Mutational analysis of a minibinder against UPF0122 protein A6P36_03610

The target was UPF0122 protein A6P36_03610 from unclassified Candidatus Arthromitus. Its binding site was a largely helical surface on which acidic and basic side chains lay among hydrophobic ones. All structures and binding effects described here were predicted by computation, not measured.

Target sequence: MDKKDLENRNQIILLIDVYGELLTEKQKRILELYFFDDLSLVEISKINNSSRQSILYSINKSIDQLKIFEEKMKILEKDRELKTKKEILLKKLSECLDYDSNCELYNFIENM

Starting design, an 81-residue minibinder: MSEAEALYERIIRARDKLYLLVEAAERPTRQQIRSYWKRFRRIEAALAEFERLAPDDRAAIEEIREKLRHLKALLRYAERQ

Computed backbone of the complex, before any changes:
């Protein structure tokens, strides 16, 4: 499995964790077997008493639904935006605290 | 391959994949952290099942426990970032 496939897989797992409760229990079960338990399509088809093609169709349909949920609700996008804003703020505070706190404290100590 | 052996391999693979993902993550988001912990809890549940299937394989059980302790420490470190 190359790097792009691993990144896609991990992104799908994140979508399942955030939006999986919006899927049917059957859809969620199949995704868990495939993505969390690493079962093959053949193994899942035996458990579900279904064809490999039916299982693959279910997986792809569920992934498409998860992507639509994110497109509409943007929980992950807003989460990333919040992280970026936090990083910028922490950097600015580090610069301000480092300058103002040390400057004021240094002068206070020296003038005691 | 026995059911226990198959489960052991799945546990190790899942733990190693999550460890590498968290180790490579740079200041993960809140949703990413929540997802990492959900995956960790699934691995803990799988260990409990392995202990039921192969209670006498103490070496394998302890190996998995140690790997999970290391992963848990990494997760706690990642949370503080």

In the binder's first helix, R13 and K17 formed salt bridges with target D38, and L21 rested against target N10. In the following loop, R27 paired with target E87 and T29 hydrogen-bonded to target D79. The second helix contributed Q31, Q32, S35, K38, R39 and R42. Each step applied one or more binder mutations to the running best, initially the starting design, and was judged against it.

In step 1, the K17E/R39L variant looked like a far worse binder than the running best in the prediction. Binder K17 had paired with target D38 while lying near target R9, and binder R39 had hydrogen-bonded to target N10 and leaned on I13. A glutamate at 17 could repel D38, and a leucine side chain at 39 cannot donate a hydrogen bond. The variant could not be placed reliably on the target, however, and neither explanation was tested separately.

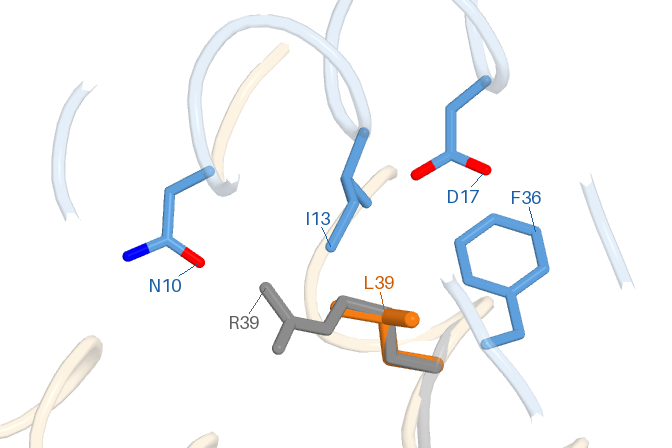
R39L near target N10, I13, D17 and F36, with the variant overlaid on the earlier design's pose (old side chain gray, new side chain orange, target residues blue). The close-ups each come from a single predicted structure, whose polar contacts are dashed; a bond that most other predictions lack is treated as absent in the text.

As a result of K38A, in step 2, predicted affinity decreased. The lysine, in the binder's second helix, had lain against target D17 and hydrogen-bonded to its backbone, whereas alanine only grazed that residue. A methyl group presumably lacked the reach and polarity to replace these interactions, and K38 was retained.

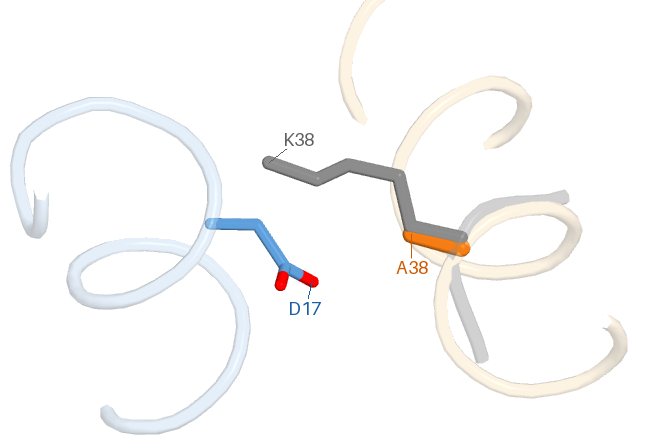
K38A beside target D17.

For this binder, R42F was predicted in step 3 to be roughly binding-neutral. The arginine, further along the second helix, had contacted target F36 and formed a salt bridge with D37. The phenylalanine found no consistent partner, and the binder adopted a different pose, so the result said little about the value of the salt bridge in the original arrangement. The mutation was not kept.

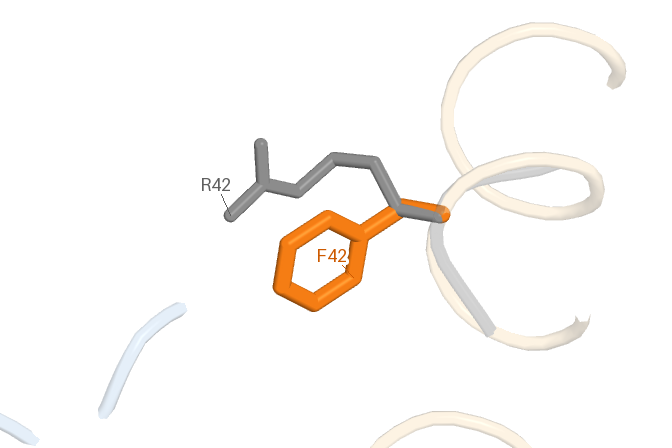
R42F, with the old binder overlaid on the new pose and no target residue near enough to draw.

Step 4 compared R30F/R65K/Y77E with the running best, and predicted binding was better. Early in the binder's second helix, R30 had only brushed target D79, whereas F30 made a backbone hydrogen bond to it. Positions 65 and 77, in the third helix, had no persistent target contact before or after. Because the new bond did not involve the aromatic ring, it may have reflected a small adjustment of the backbone. The gain could not be assigned to any one mutation, and all three were carried forward.

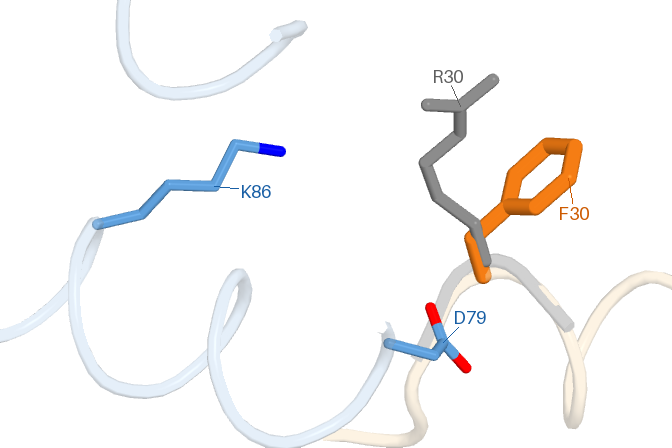
R30F with target D79 and K86.

In step 5, neither the running best nor its Q32M variant emerged as the better predicted binder. Glutamine and methionine at this second-helix position both made only glancing contact with target L14 and D79. The added hydrophobicity apparently brought no closer packing against the leucine, and Q32 stayed.

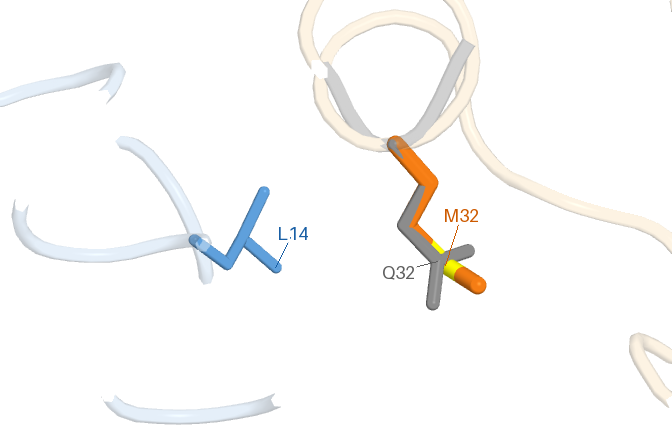
Q32M beside target L14.

All told, the Q31E/K38Y variant of step 6 was predicted to bind the target far more weakly. Binder Q31 had nestled among target V18, I75, L76 and D79, with a backbone hydrogen bond to D79, while binder K38 had engaged target D17. No dependable pose was obtained for the variant. Glutamate would bring a negative charge into a largely hydrophobic niche beside an aspartate, and tyrosine would remove a positive charge near D17. Either could have contributed to the loss.

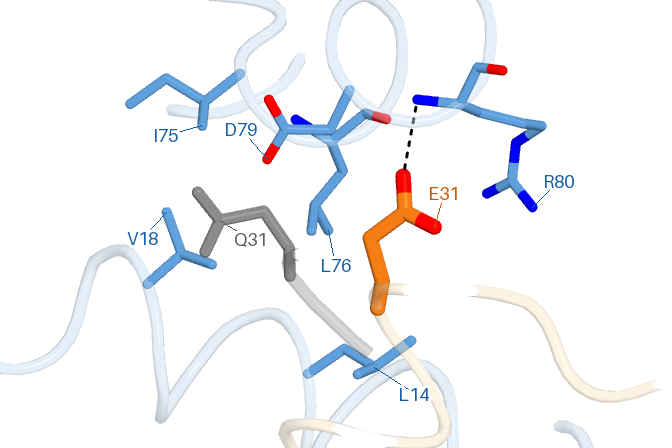
Q31E among target L14, V18, I75, L76, D79 and R80.

In step 7, the modelled L21I/S35E/R39H variant looked like a much poorer binder than the running best. Binder L21 and R39 had both contacted target N10, and binder S35 had hydrogen-bonded to target D17. The variant's placement was uncertain, but one plausible cause was the longer, negatively charged glutamate facing D17. The shorter reach of histidine and the different branching of isoleucine may also have mattered.

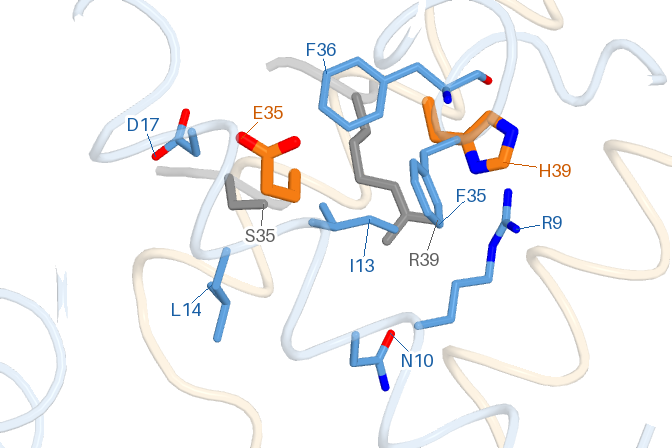
S35E and R39H with target R9, N10, I13, L14, D17, F35 and F36.

With T29Y in step 8, computed affinity fell. Both side chains at this binder loop position lay against target D79, R80 and K83, but the threonine's hydrogen bond to D79 gave way to one from tyrosine to R80. The exchange suggested that a small hydroxyl-bearing residue directed at D79 suited the loop better than a bulky ring.

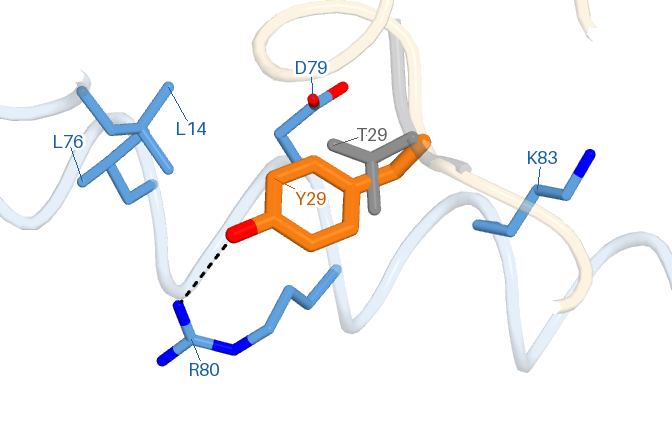
T29Y with target L14, L76, D79, R80 and K83.

In step 9, P28A was essentially neutral for predicted binding. Proline and alanine in the binder loop each made only marginal contact with target K83. The rigidity of the proline ring thus seemed dispensable, although removing it offered no advantage, and the running best was unchanged.

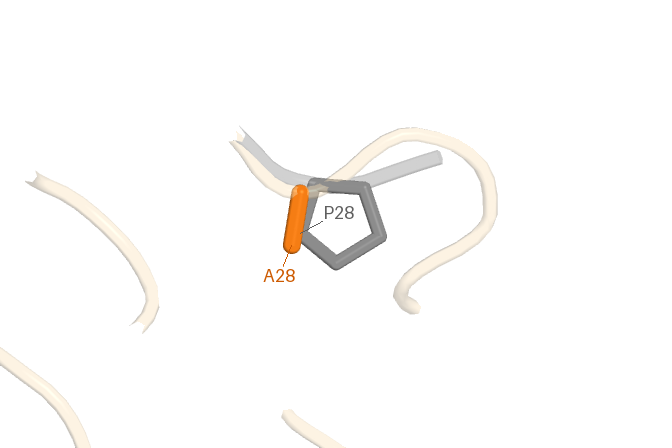
P28A, with no target residue close enough to be shown.

Step 10 set R10D/L21E/K38R against the running best, and predicted binding was far worse. In the binder's first helix, R10 had formed a salt bridge with target D37 and L21 had rested on target N10, while K38 in the second helix had bonded to the backbone of target D17. The variant had no well-defined binding mode. Aspartate at 10 could turn an attraction into a repulsion, and glutamate at 21 would put a charge at a packing position. Arginine preserved the charge at 38, but its own effect could not be separated.

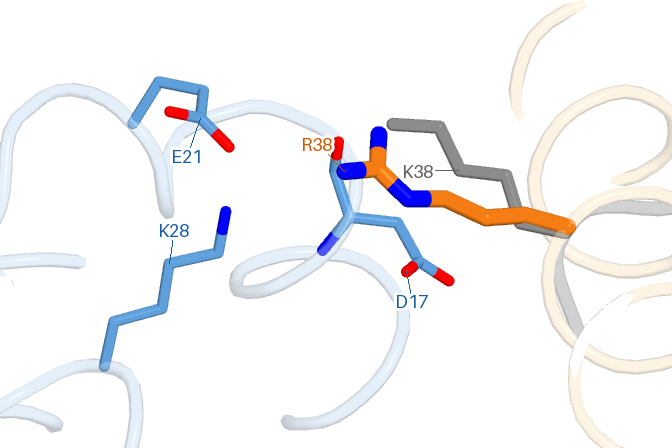
K38R near target D17, E21 and K28, with the variant superimposed on the earlier design's pose.

Of the running best and the S35N/R42K/Q81I variant in step 11, the better predicted binder was the running best, by a wide margin. Binder N35 lost the serine's hydrogen bond to target D17, K42 lost the arginine's salt bridge to target D37, and the C-terminal I81 only skimmed target K83 and E87. The pose shifted: the first helix gained contacts with target L6, N10 and D38, while binder R27, T29 and Q31 lost packing against target E87, D79 and I75, respectively. Preserving polarity at 35 and charge at 42 was evidently not enough to preserve the geometry in this combination.

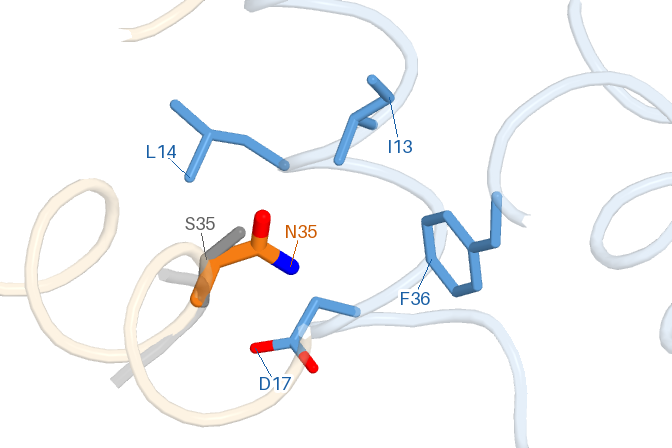
S35N with target I13, L14, D17 and F36.

Overall, the K17F variant of step 12 was predicted to bind the target more strongly. The first-helix lysine had paired with target D38, but at the price of sitting near the like-charged target R9. Phenylalanine instead settled against target M1, L6, R9 and I13. Binder L20 and L21 also gained packing against target L6, as did binder Q32 against target L14. Covering this largely nonpolar patch and relieving the repulsion probably outweighed the lost salt bridge. K17F was carried forward.

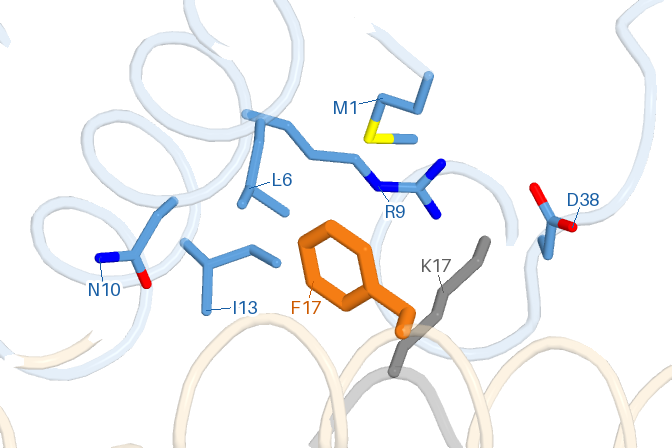
K17F among target M1, L6, R9, N10, I13 and D38.

In step 13, the R27S/R76E variant looked like neither a better nor a worse binder than the running best in the model. In the binder loop, the salt bridge from R27 to target E87 was replaced by hydrogen bonds from serine to target K83 and E87. Binder position 76, in the third helix, made no lasting target contact in either form. One set of polar interactions may have compensated for the other, and the pair was not adopted.

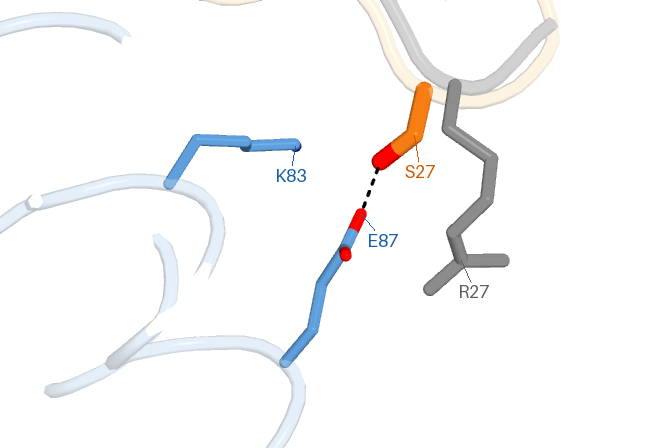
R27S with target K83 and E87.

As a result of A14V/L20F/S35L, in step 14, expected affinity dropped sharply. In the binder's first helix, A14 had lacked a regular partner and L20 had contacted target L6, while S35 in the second helix had hydrogen-bonded to target D17. No convincing pose emerged for the variant. Leucine at 35 would remove that bond and crowd a carboxylate with a nonpolar group, and phenylalanine at 20 might fit poorly against L6, but the individual effects were unresolved.

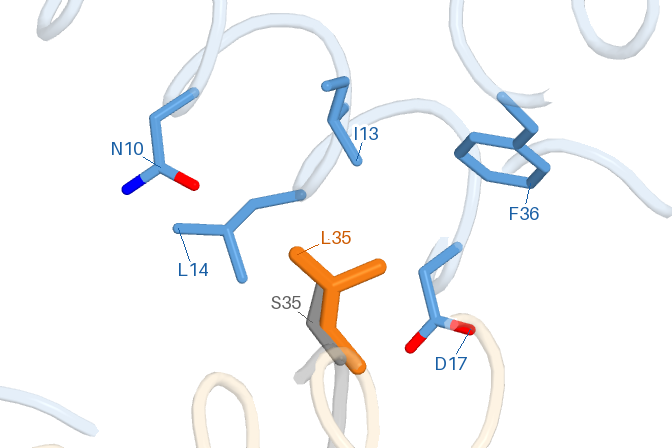
S35L with target N10, I13, L14, D17 and F36.

In step 15, A14V/R27S helped predicted binding. Binder V14 came into light contact with target F36, D37 and D38, and binder S27 hydrogen-bonded to target E87 in place of the salt bridge. Elsewhere, binder K38 lost its hydrogen bond to the backbone of target D17. These contacts did not clearly explain the gain. The neutral outcome of step 13 hinted at a role for valine, perhaps in filling space at the interface, but neither mutation was tested alone. Both were kept.

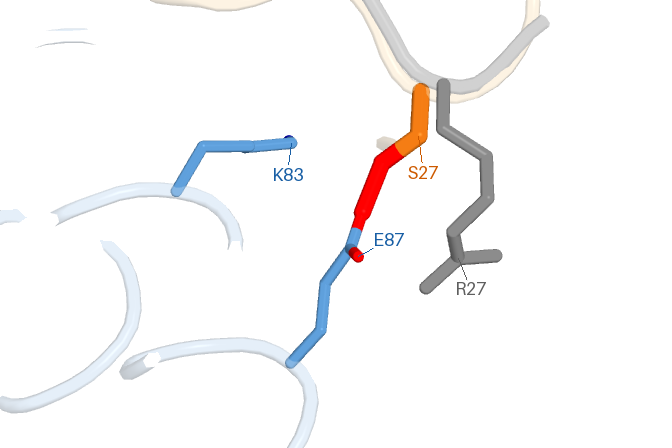
R27S beside target K83 and E87.

Step 16 compared R10F/R39W with the running best, and computed binding was much worse. In the running best, binder R10 lay against target L39, and binder R39 contacted target I13 and F36 while forming a salt bridge with D17. The variant could not be positioned with confidence. Arginine offers both a flexible chain for packing and a terminal charge, so two aromatic replacements may have cost shape fit as well as attraction to this acidic region.

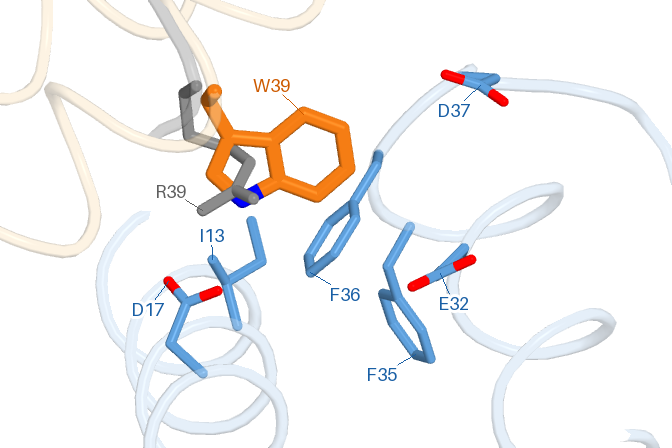
R39W near target I13, D17, E32, F35, F36 and D37, with the variant overlaid on the earlier design's pose.

The best design overall was that of step 15, which carried A14V/K17F/R27S/R30F/R65K/Y77E. It was predicted to bind far better than the starting design, and its interface was modelled with confidence.

Final sequence: MSEAEALYERIIRVRDFLYLLVEAAESPTFQQIRSYWKRFRRIEAALAEFERLAPDDRAAIEEIKEKLRHLKALLREAERQ

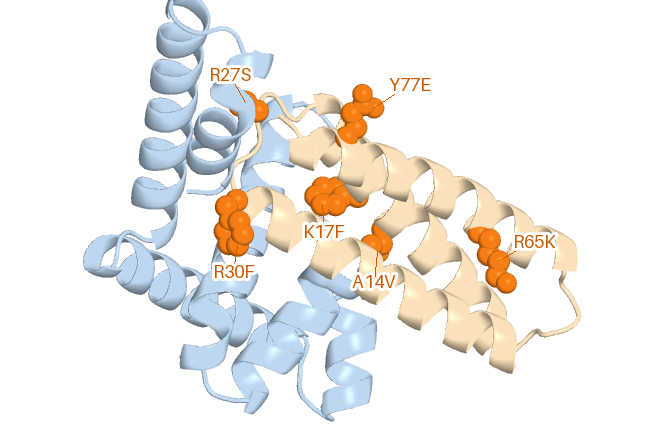
The whole final complex, with the target in pale blue, the binder in pale orange and side chains that differ from the starting design as orange spheres.

Taken together, the predictions favored a hydrophobic face on the binder's first helix, with F17, L20 and L21 gathered around target L6. Phenylalanine at 17 was the only improvement isolated to a single mutation. Around target D79, they favored a small hydrogen-bonding T29, an uncharged Q31 against target V18 and L76, and backbone hydrogen bonds from binder positions 30 and 31. Around target D17, they favored a small polar S35 flanked by the long, basic K38 and R39. Binder R13 and R42 supplied salt bridges to target D38 and D37, although the need for them was not established, and binder positions 27, 28 and 32 tolerated the replacements tried.

The predictions disfavored a bulky ring at binder position 29 and truncation at 38. On the less direct evidence of combined mutations, they also argued against acidic residues at 10, 17, 21 and 31, against side chains larger than serine at 35, and against giving up the arginine at 39.